Client: The target is a DUF5615 domain-containing protein from Chloroflexota.

Target sequence: MIVVDENLHDQRLMTAIAGWYHGQVVSVTTLRPGSLIKDEAIPALLRKAARPTFVTINTADFWKKVQPHNAYCVVAVALPKERIREVPTFLQRLLRLPGFKTKALRMAKVVRLSPNYIEYYESDRKIQSFLWPG

Starting binder sequence: SEEEERRVRRRLERLARRFVRENREALVRYLREHSDFGMAEVEDDIEDMLQGVIQKMVQAGMEAYRRAQQ

Computed backbone of the complex, before any changes:
Amino acid sequence: MIVVDENLHDQRLMTAIAGWYHGQVVSVTTLRPGSLIKDEAIPALLRKAARPTFVTINTADFWKKVQPHNAYCVVAVALPKERIREVPTFLQRLLRLPGFKTKALRMAKVVRLSPNYIEYYESDRKIQSFLWPG
Amino acid sequence: SEEEERRVRRRLERLARRFVRENREALVRYLREHSDFGMAEVEDDIEDMLQGVIQKMVQAGMEAYRRAQQ
């Protein structure tokens, strides 16, 4: 399950992800219909879903802010709003990496994607960093 | 109307769930053979992948319905 943040609730973006991702692609708003969802409530909401990978461009509120948990993965894509159409490509590149390829491998990771490198931390809060391969 | 679209979507969901239930073994074999994720995550992700098939079938049906309304 890939869950996109409300600001990424765009049919073209979600269809682009669904073009290569075989699991469900949903907006965070569908996890609690009819409710306003604040950013601080998102981790609790993700714990109730089926071990989702949550995708956002809001690095300020999620990167180094969210506590890792084995029930979810958080992926913060460090792109400006004008470049949100590139998010599916960055996400696909991440999910093809050996350390992120499976749902199980992604759980308990908080990931930051940028054009040049990938960063992530786990429960120890130590940041791992590497360049995009290729 | 939104009410009619919700009714059509619910009907498409029932049909898609029935199709996936009736063809589960063939779909699982297809997903294992054509997944980038390998065999290890098939047991872990297969229910989500089957829900993904349902979602794609419903979306395609809704697009066809909307085109017919034009």

Consultant: All structures and binding outcomes here are computational predictions, not experimental measurements.

Client: What does E13R do in the binder's first helix, where E13 has no steady target contact?

Consultant: The mutant ranks about the same. R13 makes no steady contact either, which probably explains why reversing the charge matters so little.

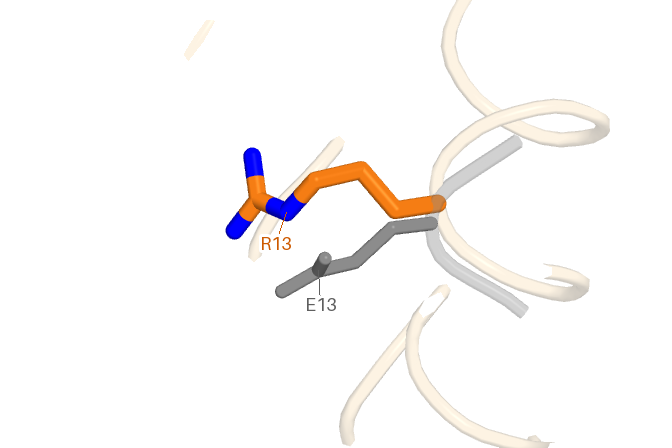
E13R, with no target residue near enough to draw; close-ups show old side chains in gray, new ones in orange and target residues in blue. These views use one predicted model apiece and draw its polar contacts as dashes; a bond that most other predictions lack is treated as absent in the text.

Client: And D48Q? In the second helix, D48 hydrogen-bonds to the target's Y21 and Q24 and the backbone of M1 and Q24, and packs against M1, G23 and Q24.

Consultant: Predicted binding is far weaker, and the model cannot place the binder confidently. Glutamine is longer and uncharged, so it probably cannot reproduce that network.

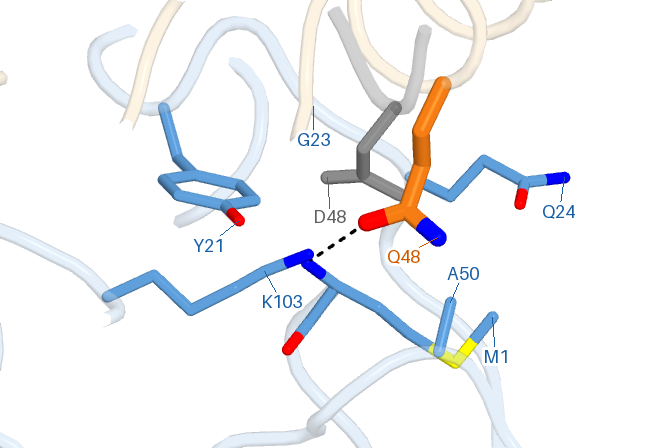
D48Q among the target's M1, Y21, G23 and Q24.

Client: What about M49Y+Q59N? M49 rests on the target's H22, while Q59 grazes its Q11.

Consultant: This ranks worse. Y49 reaches the target's H22 and G23, N59 has no steady partner, and the binder's L31 loses H22. The ring may crowd that area, though this pair cannot separate the substitutions.

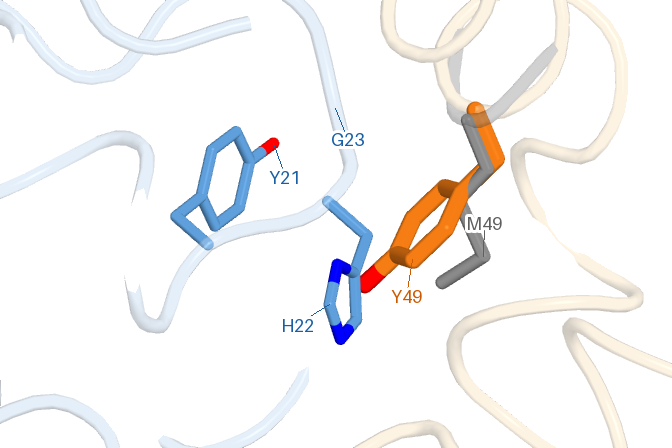
M49Y beside the target's Y21, H22 and G23.

Client: L31, in the first helix, leans on the target's H22. How does L31K fare?

Consultant: Predicted binding is essentially unchanged. K31 makes no steady contact, so the leucine's packing looks dispensable.

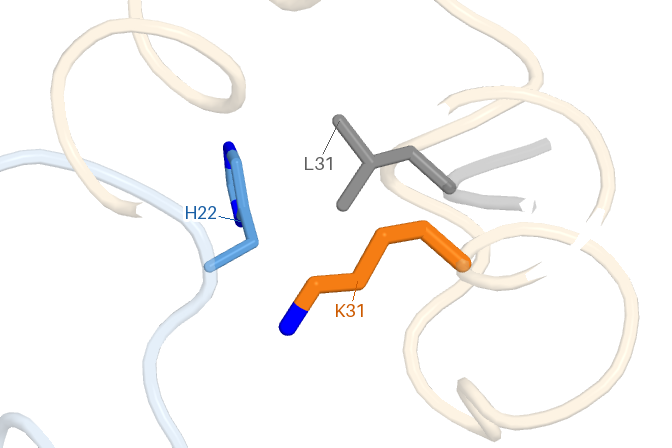
L31K near the target's H22.

Client: And E41T+D44Y? E41 brushes the target's K101 and T102, and D44 its R51, K103 and A104.

Consultant: By the model, this mutant is far less likely to bind, and its placement is uncertain. Removing acids beside a positive patch could explain that, as could tyrosine's bulk.

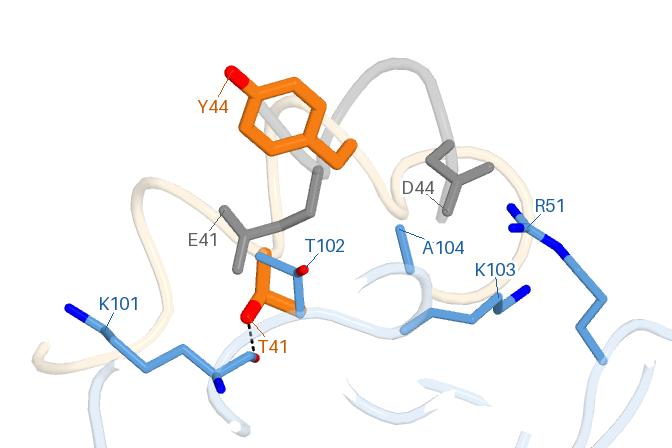
E41T+D44Y with the target's R51 and K101 through A104.

Client: How about D36L+D44N+Q51Y? D36, in the binder's loop, forms a salt bridge with the target's R96. D44 skirts the positive patch, and Q51 lies against the target's Q24.

Consultant: It ranks far worse, with no reliable bound structure. Lost negative charge or a large ring at 51 may be responsible, but no substitution can be singled out.

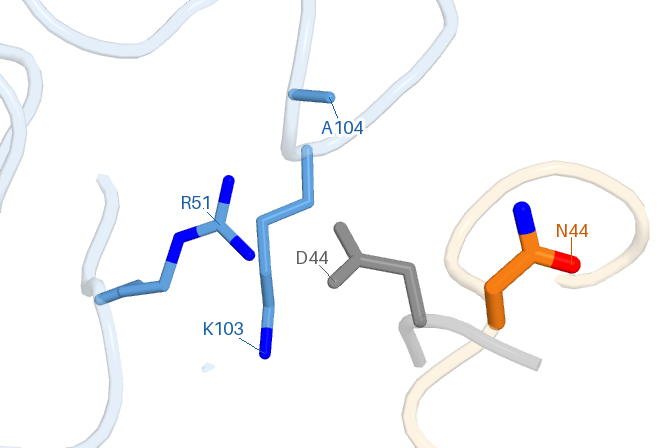
D44N near the target's R51, K103 and A104.

Client: What happens with F37Y+E41Y+D48N? The loop's F37 packs against the target's Y21 and L95, E41 grazes its K101 and T102, and D48 holds the network around its M1 and Q24.

Consultant: Predicted binding is weaker. Y37 only skims the target's R96 and K101, and Y41 settles on T102. N48 keeps much of the network but loses the hydrogen bond to M1's backbone. That may reflect an amide replacing one of aspartate's accepting oxygens, though the tyrosines could also contribute to the decline.

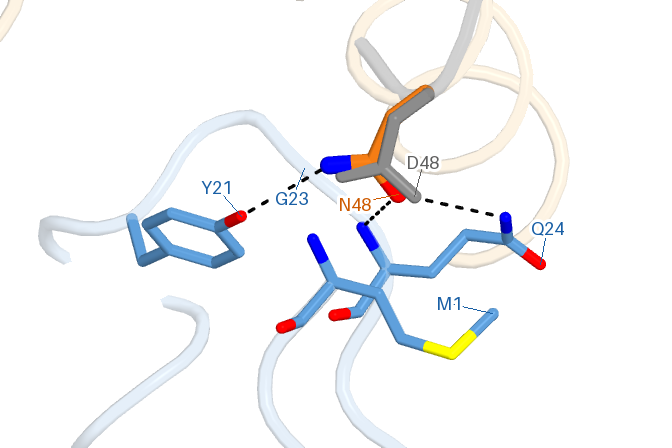
D48N with the target's M1, Y21, G23 and Q24.

Client: And S35A, where the loop serine just reaches the target's H22?

Consultant: The ranking hardly moves. A35 makes the same faint contact, suggesting the hydroxyl adds little.

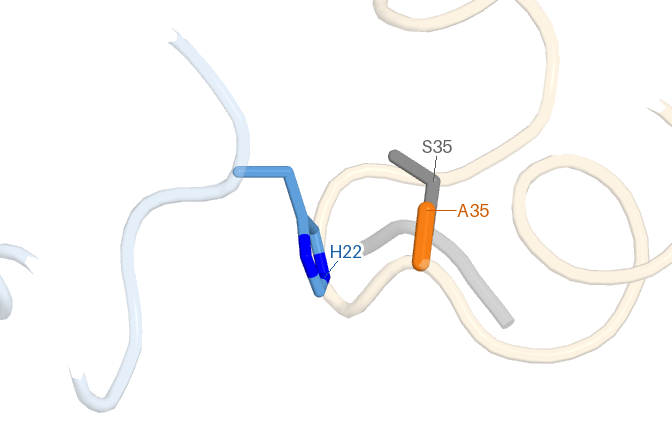
S35A beside the target's H22.

Client: What of D44W+M49A+Q51F? The old residues lie by the target's positive patch, H22 and Q24, respectively.

Consultant: The model finds binding far less likely and offers no dependable arrangement. Added bulk, lost charge and lost methionine packing are all possible causes.

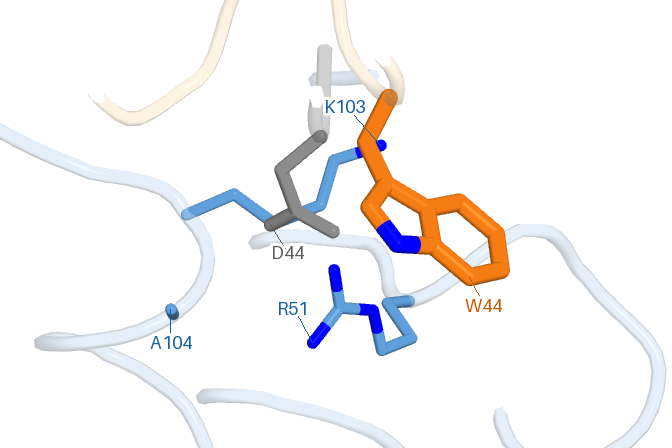
D44W near the target's R51, K103 and A104.

Client: How does F37L+D44N compare? F37 sits on the target's Y21 and L95, and D44 lightly touches its R51, K103 and A104.

Consultant: It ranks worse. L37 packs against the target's W20, Y21 and L95, while N44 only grazes T102. With the hydrophobic contacts retained, the missing charge is a plausible but unproven cause.

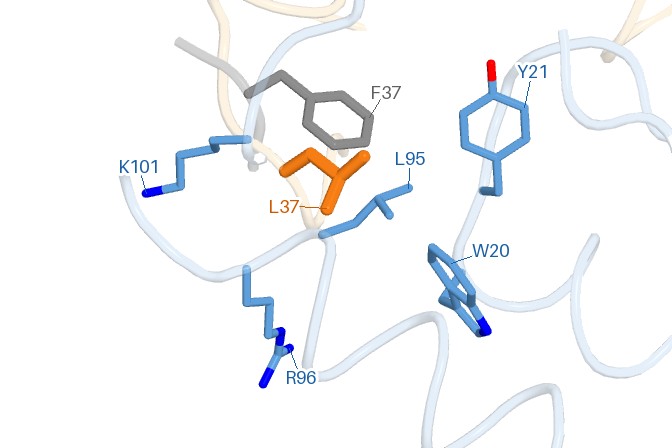
F37L with the target's W20, Y21, L95, R96 and K101.

Client: And D44H+D48N, changing the aspartate by the target's R51 and K103 and the one bonded to its M1, Y21 and Q24?

Consultant: Predicted binding is much weaker, without a trustworthy placement. A bound structure survives D48N in another combination, so histidine, or losing both charges together, may add to the damage.

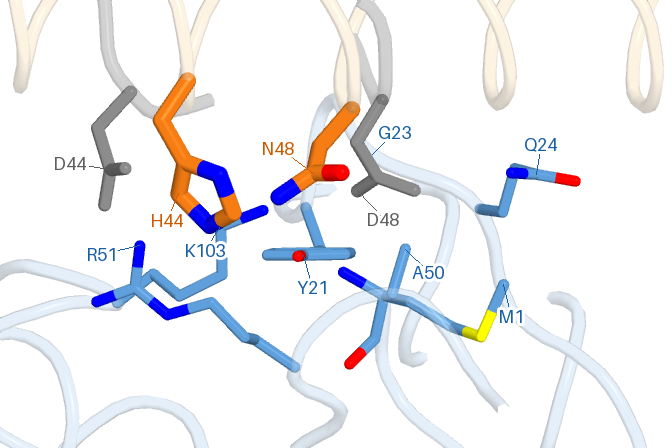
D44H+D48N laid onto the earlier design's pose, with the target's M1, Y21, Q24, R51 and K103.

Client: What about H34N+F37D+M49Y? H34 brushes the target's H22, F37 contacts its Y21 and L95, and M49 rests on H22.

Consultant: This mutant is less likely to bind, by the model. N34 still brushes the target's H22, D37 forms a salt bridge with K101, and Y49 covers H22 and G23. The new bridge apparently cannot offset the other changes.

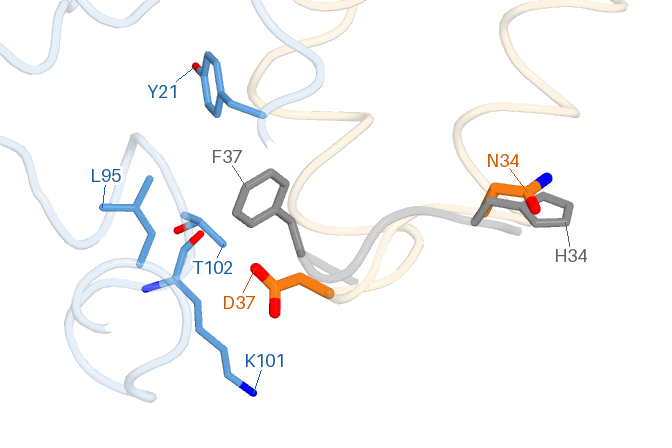
H34N+F37D with the target's Y21, L95, K101 and T102.

Client: And F37L+G38S in the loop? F37 lies on the target's Y21 and L95, while G38 has no steady partner.

Consultant: Predicted binding is stronger, and this becomes the current lead. L37 now packs against the target's K101 and T102, S38 makes no steady contact, and the binder's D36 loses its bridge to R96. Serine may restrict the loop to a favorable shape, but neither substitution is tested alone.

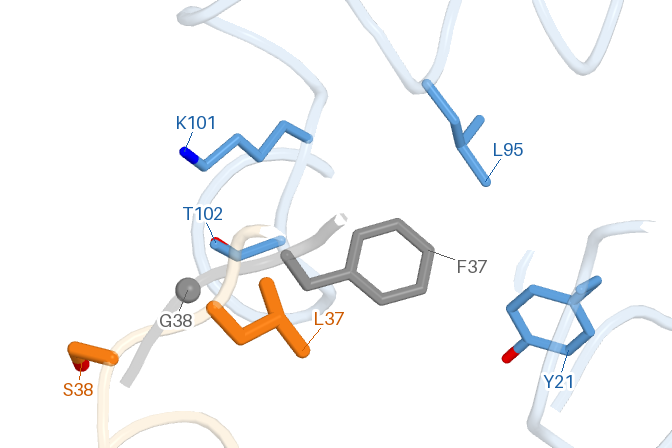
F37L+G38S with the target's Y21, L95, K101 and T102.

Client: On that lead, what does S35H do? S35 makes only faint contact with the target's H22.

Consultant: It ranks worse. H35 packs against H22, but the binder's D48 stops packing against the target's Q24. Since alanine is tolerated in the starting design, the larger ring may be nudging the binder out of position.

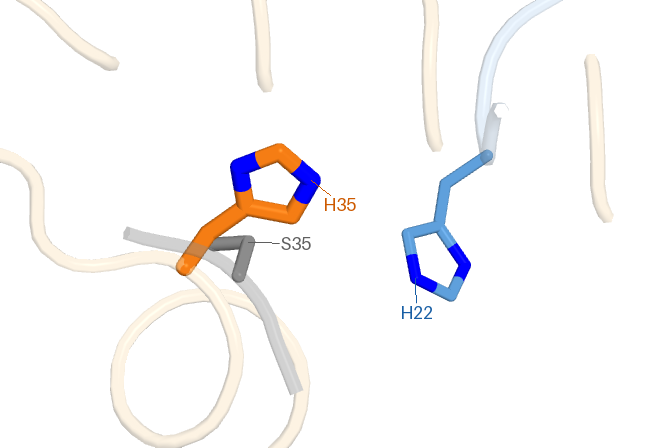
S35H beside the target's H22.

Client: And D44N+M49R? In the current lead, D44 forms a salt bridge with the target's R51, and M49 lies on its H22.

Consultant: Binding is predicted to be far weaker, and no convincing complex emerges. Removing an acid and adding a base probably both suit this positively charged region poorly.

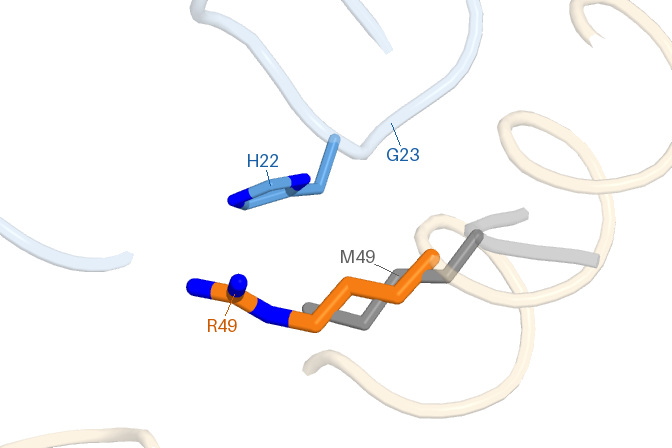
M49R near the target's H22 and G23.

Client: What about M49Y alone, replacing the methionine against the target's H22?

Consultant: It ranks below the current lead. Y49 still packs on H22, but the binder's D36 loses a backbone hydrogen bond to the target's K101. Here tyrosine itself carries the cost, perhaps because a rigid ring adapts less well than flexible methionine.

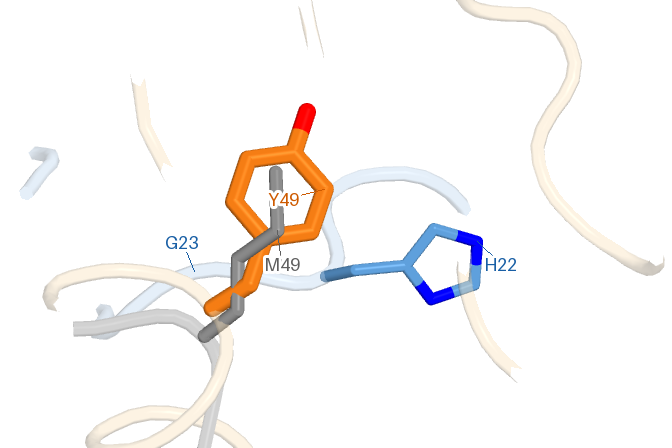
M49Y with the target's H22 and G23.

Client: And Q51A, where the glutamine lies against the target's Q24?

Consultant: The model rates it more likely to bind, making it the current lead. A51 keeps the packing on Q24, so the contacts alone don't explain the gain. Alanine favors helices and may allow a closer fit, consistent with the poor showing of combinations carrying rings here.

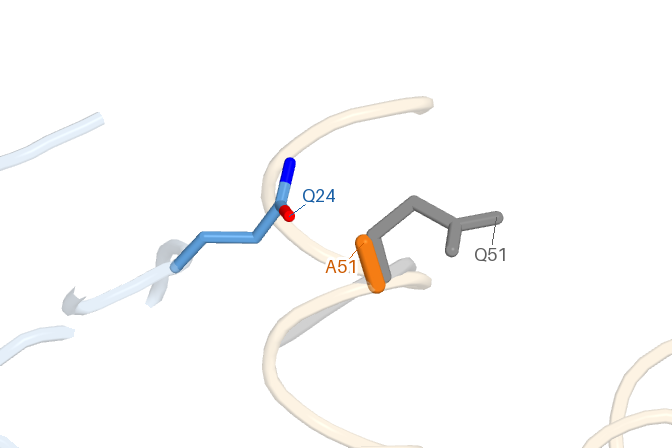
Q51A beside the target's Q24.

Client: How does H34N+M39P+E41D fare? H34 and M39 have no steady contacts in this lead, and E41 packs on the target's T102.

Consultant: It ranks better and takes over as the current lead. N34 and P39 make no steady contacts, and D41 stays on T102. The binder's L37 gains packing on the target's K101, while D44 loses a salt bridge to K103 and Q55 its packing on Q24. Proline may steady the start of the second helix, but credit belongs to the combination.

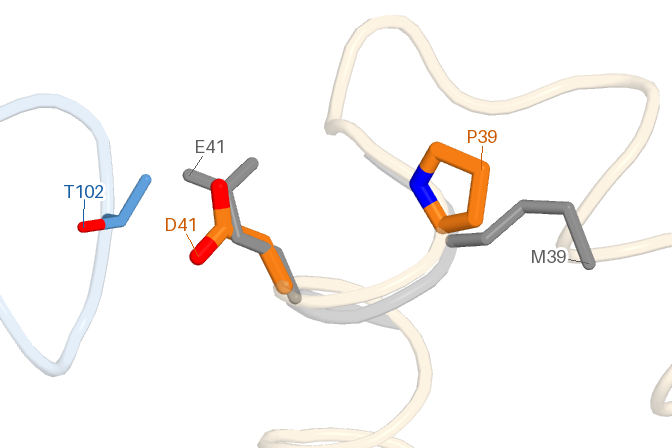
M39P+E41D near the target's T102.

Client: And D45Q? D45 hydrogen-bonds to the target's H22, and both packs against its K103 and forms a salt bridge with it.

Consultant: Predicted binding is far weaker. Q45 packs on the target's T102 and K103 and bonds to K103's backbone, but the salt bridge and the bond to H22 disappear. The binder's D44 also loses its backbone bond to K103. New hydrogen bonds from its N34 to the target's H22 and its K56 to A18 don't compensate, suggesting a short, charged side chain matters at 45.

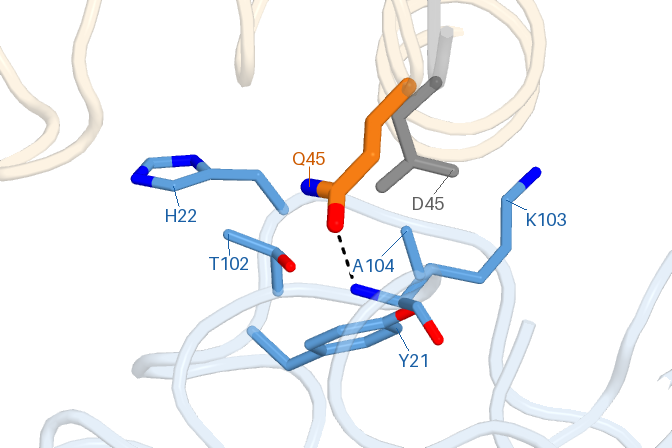
D45Q among the target's Y21, H22, T102, K103 and A104.

Client: Which design is best overall?

Consultant: The one carrying H34N+F37L+G38S+M39P+E41D+Q51A. It ranks far better than the start, and its predicted interface is confident.

Final binder sequence: SEEEERRVRRRLERLARRFVRENREALVRYLRENSDLSPADVEDDIEDMLAGVIQKMVQAGMEAYRRAQQ

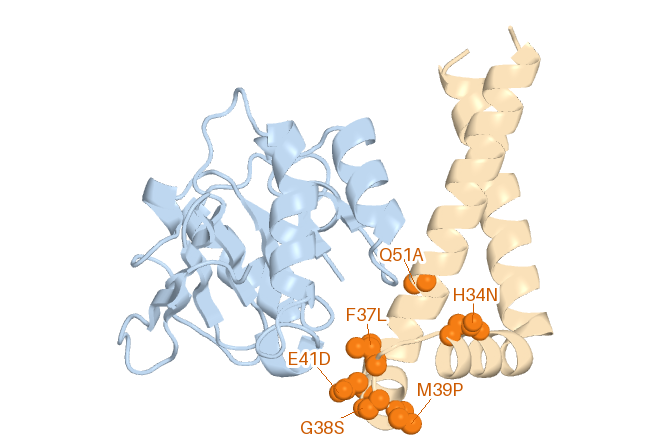
The final complex, with the target pale blue, the binder pale orange and side chains differing from the start as orange spheres.

Client: So what does this target want from a binder?

Consultant: The predictions favor short acidic side chains along the second helix. The binder's D48 hydrogen-bonds to the target's M1, Y21 and Q24, and D45 engages H22 and K103. Glutamine at either position is very costly. D44 pairs with the target's R51, and every mutant replacing it ranks worse, although each carries other substitutions too.

Around that core, the model prefers flexible methionine at 49 against the target's H22 and small alanine at 51 against Q24. The binder's Q55 bonds to the backbone of the target's V25, and K56 to that of Y21, though neither is varied here. In and just after the loop, the favored combination puts the binder's D36 and L37 against the target's K101 and D41 against T102, supported perhaps by S38 and P39.

Positions 13 and 31 tolerate the substitutions tried. The predictions argue against neutralizing the central aspartates or placing rings at 35 or 49, and, less certainly, at 44 or 51.